# Shaping a minibinder against MobC

The target was the relaxasome subunit MobC from Hyphomicrobiales.

Target sequence: MARRDIDQRIAELEEQARALKARKAATERANDTRRTVVLGSLVLQEIDRDTEASKALRSWLSKELPEKLTRDRDREIFAELLTKISRSDDA

Starting binder sequence: SEEDDAEDDALAERIVRELKEIVDNAEEESEELYKHNFLLKMILDNPEMAEIFKNIVKRYLKKLRAAQ

Folding the sequences together gives this model.
């Protein structure tokens, strides 16, 4: 096998490896996204419940969440949630 | 059963640990994903809230088991 043919074969294998790595990474991102969406939804659902956990989360978020919203985008994204947890003030 | 409760507790602990790694390394994708990531990171960075979250996850796991 000529040297040029070997070099071409190596380049093809490297490109195949890059493609497989990219596909694996995309699969991992999709799985991470699904976990985040499902598990984050559990938090949002719990906030709407009348449990000791929901009371603790709402109380903590009402104090801490405004301090973390330093960007205008963040304030817009969480405006509805802040309104909801503020109206659920503990007796 | 005690065995099922211990299994659910161990699984919930593993889920919380893995989720912390995910949210700590996440890059923004969509507004919904960004919002969920932001909340989860705040909760998981607080040990008291993380424990509450673990119990929420455990309750979810019990629901899935009951639906089998």
């Amino acid at each position: 096998m000529a040297r040029r043919d070997i070099d071409q074969r190596i380049a093809e294998l490297e490109e195949q490896a890059r493609a497989l790595k990219a596909r694996k990474a995309a699969t991992e991102r999709a799985n991470d996204t699904r976990r985040t969406v499902v598990l984050g939804s559990l938090v949002l659902q719990e906030i709407d419940r009348d449990t000791e956990a929901s009371k603790a989360l709402r109380s903590w978020l009402s104090k801490e969440l405004p301090e973390k919203l330093t960007r205008d985008r963040d304030r817009e994204i969480f405006a509805e949630l802040l309104t909801k947890i503020s109206r659920s003030d503990d007796a | 059963s005690e065995e099922d409760d211990a299994e659910d507790d161990a699984l919930a602990e593993r889920i919380v640990r893995e989720l912390k790694e995910i949210v700590d390394n996440a890059e923004e994708e969509s507004e919904e994903l960004y919002k969920h990531n932001f909340l989860l990171k705040m909760i998981l960075d607080n040990p008291e809230m993380a424990e509450i979250f673990k119990n929420i996850v455990k309750r979810y796991l019990k629901k899935l088991r009951a639906a089998q």

Every structure and binding outcome here was computed, and none was measured.

## The binder's second and third helices

We began with Glu28Gln, Glu29Lys and Leu40Gly, and this binder was predicted to grip the target far worse than the starting design, our first reference. Neither loop position held a steady contact, before or after. Binder Leu40, in helix 2, had rested against target Thr36 and Gly40, which glycine only grazed. The pose shifted and helix 1 lost contacts, plausibly because the leucine had helped seat the binder.

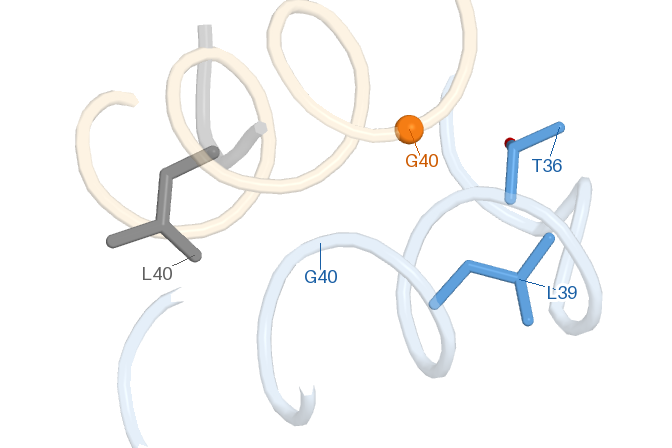
Leu40Gly near target Thr36, Leu39 and Gly40, with the old binder laid onto the new pose (old side chain gray, new orange, target blue). These views use one predicted model apiece and draw its polar contacts as dashes; the text counts only contacts that most of the models share.

With Glu27Met and Leu39Gln, predicted binding went down sharply. Binder Glu27 had only brushed target Arg29, whereas binder Leu39 had nestled among target Leu44, Phe78 and Leu81. The variant could not be placed reliably, so we had no new contacts to inspect, but a polar amide probably suited that oily patch poorly.

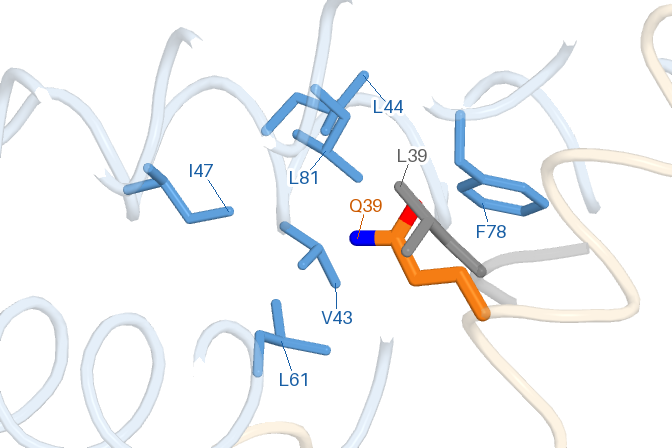
Leu39Gln, with target residues including Leu44, Phe78 and Leu81.

For Val57Ser and Arg59Lys, both in helix 3, the prediction was a loss of affinity. Binder position 57 hardly reached the target either way. Binder Arg59, however, had formed a salt bridge with target Glu46, and lysine found no lasting partner. The charge was unchanged, so arginine's reach and broad hydrogen-bonding tip may have mattered.

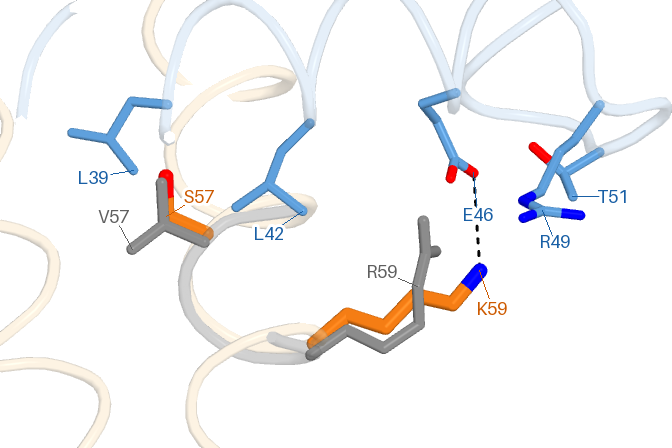
Arg59Lys and Val57Ser, with target Leu39, Leu42, Glu46 and Arg49.

## Around target Phe78, Trp60 and Ala53

With Leu19Gln and Lys35Tyr, the binder was expected to grip better, and it became the reference. In helix 1, binder Gln19 kept leucine's contact with target Leu39 and added hydrogen bonds to target Arg35 and Thr36. In helix 2, binder Tyr35 kept lysine's contacts with target Ile77 and Phe78 and also reached Leu44. An amide beside polar groups and a ring beside hydrophobic ones both made chemical sense, and either could have supplied the gain.

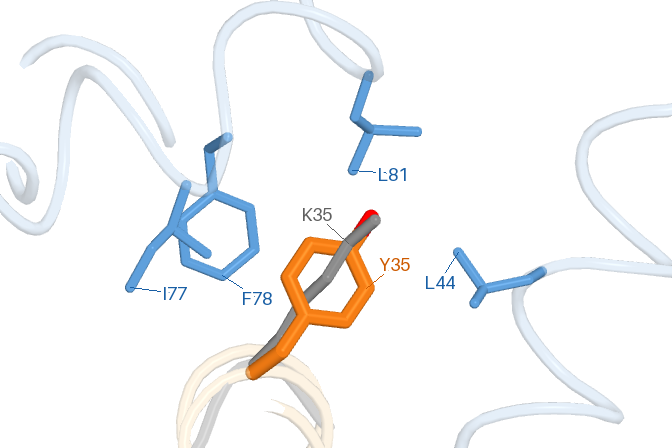
Lys35Tyr, with target Leu44, Ile77, Phe78 and Leu81.

Next came Ile22Lys, Glu31Lys and Met49Ile, and modelled binding went down. Binder position 22 let go of target Asp32 and Arg35, while binder position 31 traded packing against target Ile77 for a faint touch on Arg73. Binder Ile49 kept target Trp60 but lost Leu57. All three sites loosened, so we could not single one out.

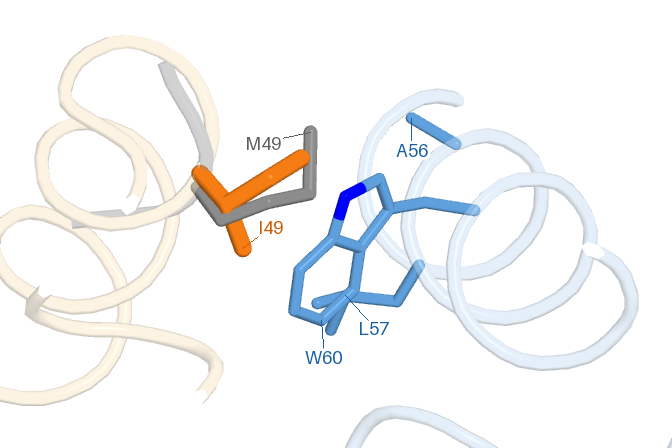
Met49Ile, with target Ala56, Leu57 and Trp60.

Ala50Arg, Ile52Val and Tyr60Phe gave a predicted gain of affinity, and all three helix 3 mutations joined the reference. Binder position 50 still had no stable contact, while binder Val52 and Phe60 lay against target Ala53 and Leu42 respectively, just as their predecessors had. The contacts did not explain this gain.

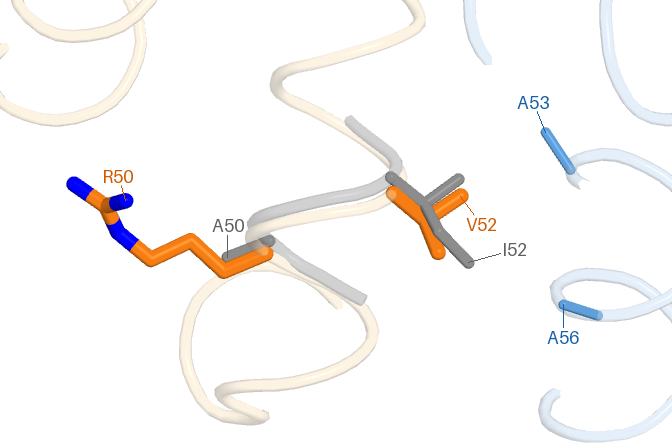
Ile52Val and Ala50Arg, with target Ala53 and Ala56.

## Target Arg35 and the hydrophobic patches

With Glu18Asn, Glu28Trp and Glu32Pro, the computed grip was about the same, and the reference stood. Binder Trp28 remained off the interface, and binder Pro32 gave up only a glancing touch on target Val37. More tellingly, binder Asn18 lost glutamate's salt bridge to target Arg35, and two hydrogen bonds to that arginine also disappeared. These polar links apparently counted for little, unless something else offset their loss.

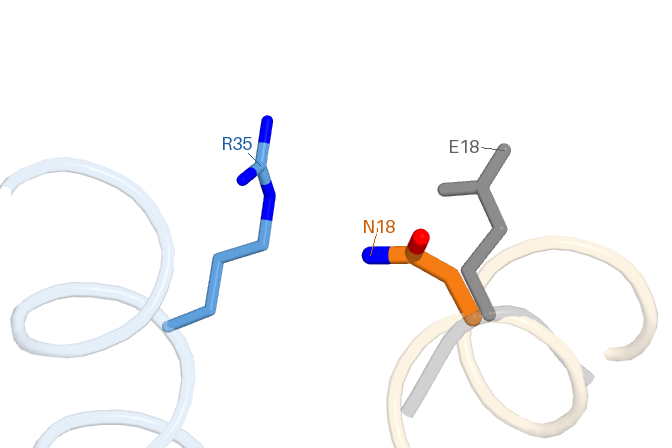
Glu18Asn, with target Arg35.

With Glu18Arg, Tyr35Trp and Met42Tyr, predicted binding fell steeply. Binder Arg18 swapped the bridge to target Arg35 for one to Asp32, leaving two positive charges close together. Binder Trp35 kept tyrosine's partners. Binder Met42 had stretched across target Trp60, Glu64, Leu65 and Lys68, but tyrosine held only the lysine. Repulsion and poorly fitting rings were both plausible causes.

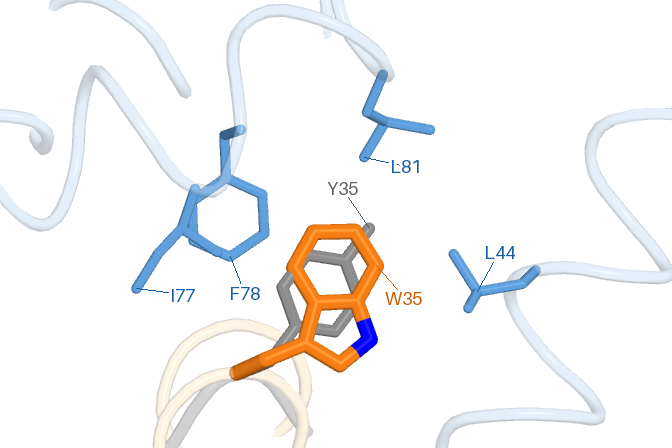
Tyr35Trp, with target Leu44, Ile77, Phe78 and Leu81.

For Ile15Gln and Met42Phe, the computed outcome was a loss of affinity. Binder Gln15 still hydrogen-bonded to target Arg35 but gave up isoleucine's packing against target Leu39. Binder Phe42 kept all of methionine's partners and added target Leu61. Touching more did not guarantee a better fit: the rigid ring may have been awkward, or the lost hydrophobic contact may have outweighed it.

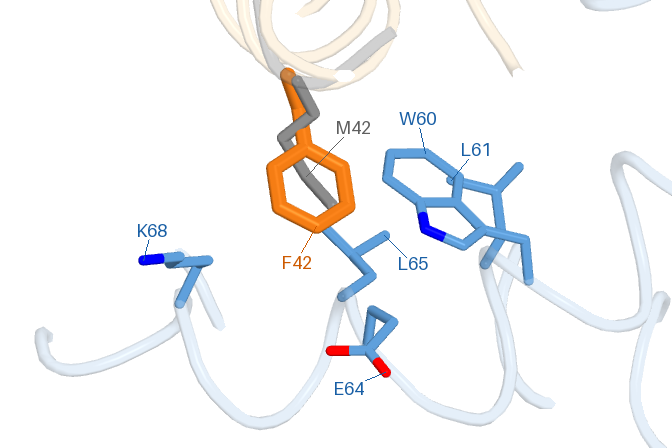
Met42Phe, with target Trp60, Leu61, Glu64, Leu65 and Lys68.

With Ile15Val and Phe60Ile, the binder was predicted to hold on about as well, and neither mutation was carried forward. Binder Val15 lost the backbone hydrogen bond to target Arg35 but stayed against target Leu39. Binder Ile60 covered target Leu42, as phenylalanine had. Both sites seemed content with a smaller hydrophobic side chain.

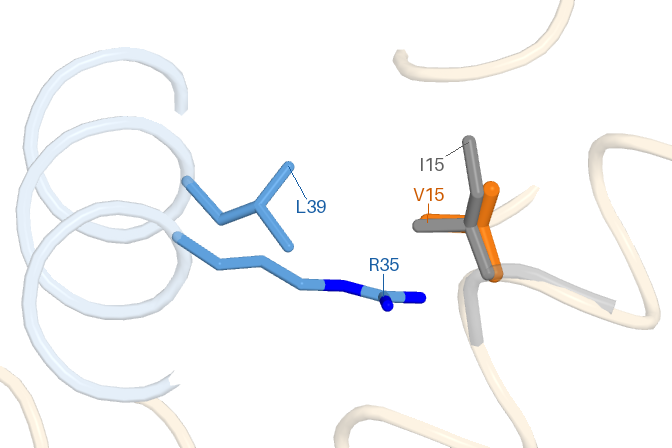
Ile15Val, with target Arg35 and Leu39.

Then came Glu18Trp, Tyr35Asn and Met49Phe, and expected binding dropped a long way. Binder Trp18 lost hold of target Arg35. Binder Asn35 retained target Ile77 and Phe78 but no longer reached Leu44, while binder Phe49 added target Ala56 to Leu57 and Trp60. Since losing the salt bridge had been tolerated earlier, suspicion fell more on the small, polar asparagine or the bulky phenylalanine.

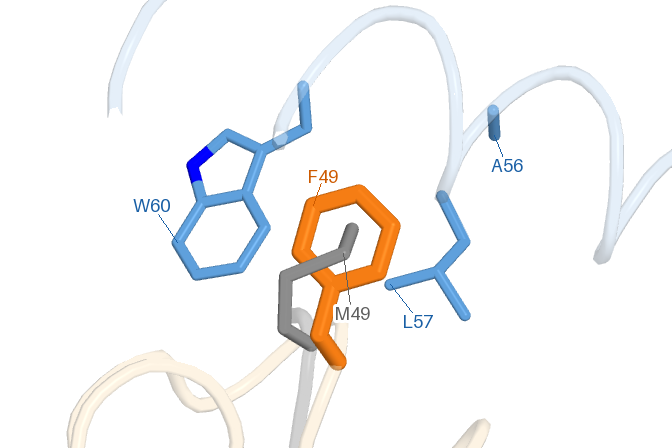
Met49Phe, with target Ala56, Leu57 and Trp60.

## Around target Thr36 and the binder's loops

Gln19Phe and Leu33Phe brought a predicted loss of affinity. Binder Phe19 lay against target Arg35, Thr36 and Leu39 but could not make glutamine's hydrogen bonds, and nearby binder Ile15 and Glu18 lost interactions too. Binder Phe33 met target Thr33 and Thr36, as leucine had. One reading was that the added bulk unsettled helix 1.

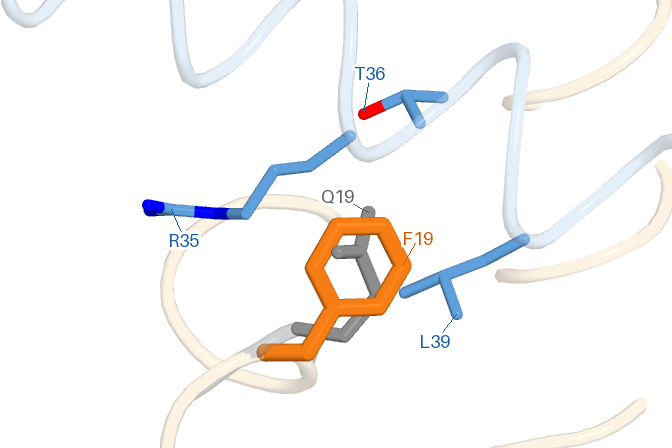
Gln19Phe, with target Arg35, Thr36 and Leu39.

With Leu33Trp and Leu40Ile, the modelled grip was worse. Binder Trp33 still met target Thr33 and Thr36, and binder Ile40 still met target Thr36, Leu39 and Gly40. These unchanged partners offered no explanation, though a larger ring or a branch nearer the backbone might have fitted less comfortably.

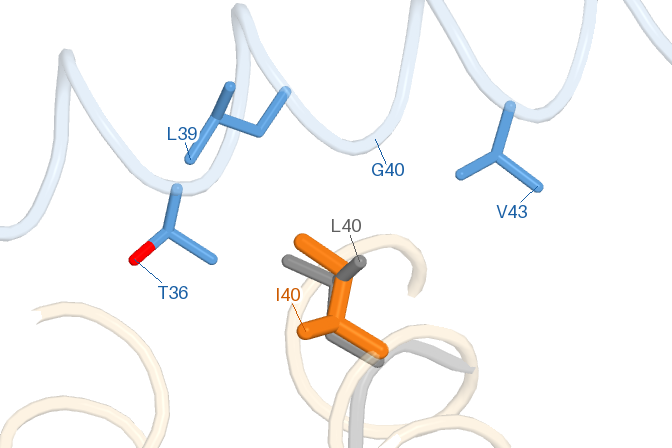
Leu40Ile, with target Thr36, Leu39, Gly40 and Val43.

With Leu40Glu and Asn46Phe, computed binding went down drastically. Binder Leu40 had covered target Thr36, Leu39 and Gly40, and the binder's loop residue Asn46 had leaned on target Trp60. No trustworthy pose emerged for the variant. Burying a charge over a glycine, which has no side chain to pair with it, would probably be costly, although the loop mutation could also have contributed.

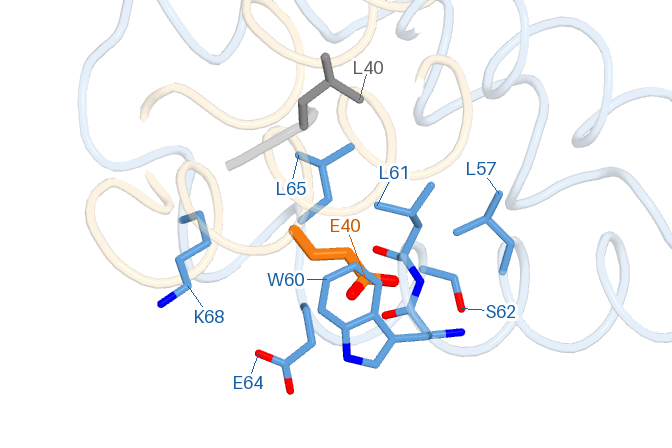
The Leu40Glu variant laid onto the earlier design's pose, with target residues including Leu57, Trp60, Leu65 and Lys68.

For Glu28Lys and Asn37Tyr, the prediction was lower affinity. Binder position 28 had no persistent contact in either form, and binder Tyr37 merely skimmed target Thr36, like the asparagine before it. Nothing in the contacts accounted for the loss.

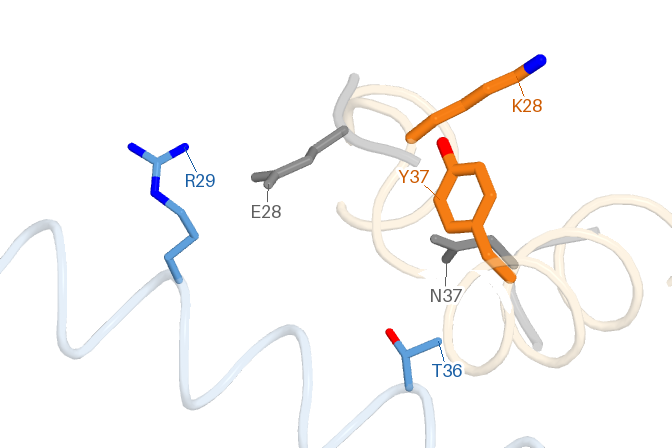
Asn37Tyr and Glu28Lys, with target Arg29 and Thr36.

With Glu21Val and Glu28Pro, the binder was predicted to grip better, and it became the reference. Neither position engaged the target steadily, before or after, although binder His36 gained a contact with target Ser41. Any effect was presumably indirect. Proline may have stiffened the loop leading into helix 2, but its share could not be separated from that of the valine in helix 1.

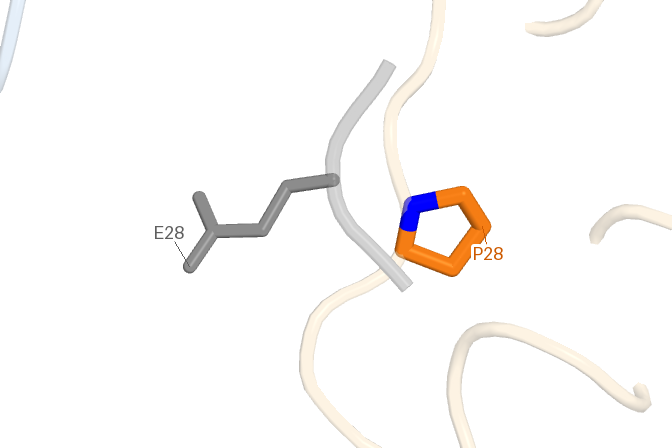
Glu28Pro, with the old binder laid onto the new pose and no target residue near enough to draw.

## The whole interface

That variant was the best overall, with far better predicted binding than the start. It carried Leu19Gln, Glu21Val, Glu28Pro, Lys35Tyr, Ala50Arg, Ile52Val and Tyr60Phe.

Final binder sequence: SEEDDAEDDALAERIVREQKVIVDNAEPESEELYYHNFLLKMILDNPEMREVFKNIVKRFLKKLRAAQ

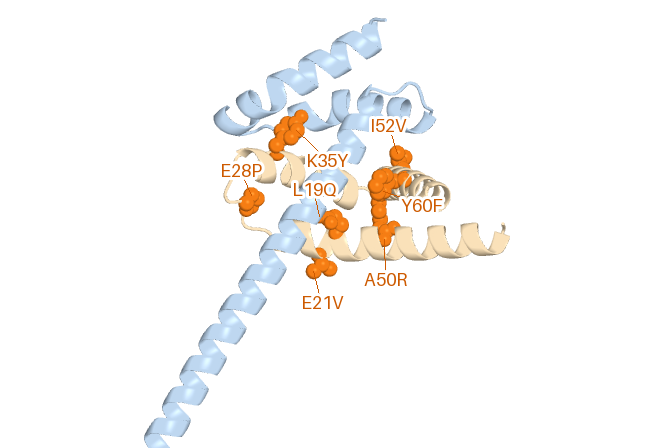
The final complex, with the target pale blue, the binder pale orange and side chains that differ from the start as orange spheres.

So what did MobC want from a binder? Because mutations always came in groups, each preference remained an inference. The predictions favored a largely hydrophobic face on binder helix 2: Leu40 over target Thr36 and Gly40, Leu39 against target Leu44, Tyr35 beside target Ile77 and Phe78, and a flexible Met42 across target Trp60 and Leu65. Binder Tyr34, His36, Phe38 and Ile43 completed that face but were never varied.

On binder helix 1, they favored hydrophobic side chains at 15 and 22, with Gln19 hydrogen-bonding to target Thr36. On binder helix 3, they favored Met49 against target Leu57 and Trp60, Arg59 paired with target Glu46, and phenylalanine or isoleucine at 60. The salt bridge from binder Glu18 looked dispensable.

The predictions argued against glycine, glutamate or even isoleucine at binder position 40, polar amides at 15, 35 and 39, and aromatic rings at 19, 33, 42 and 49. Here, a side chain's shape and polarity seemed to matter more than how many target residues it reached.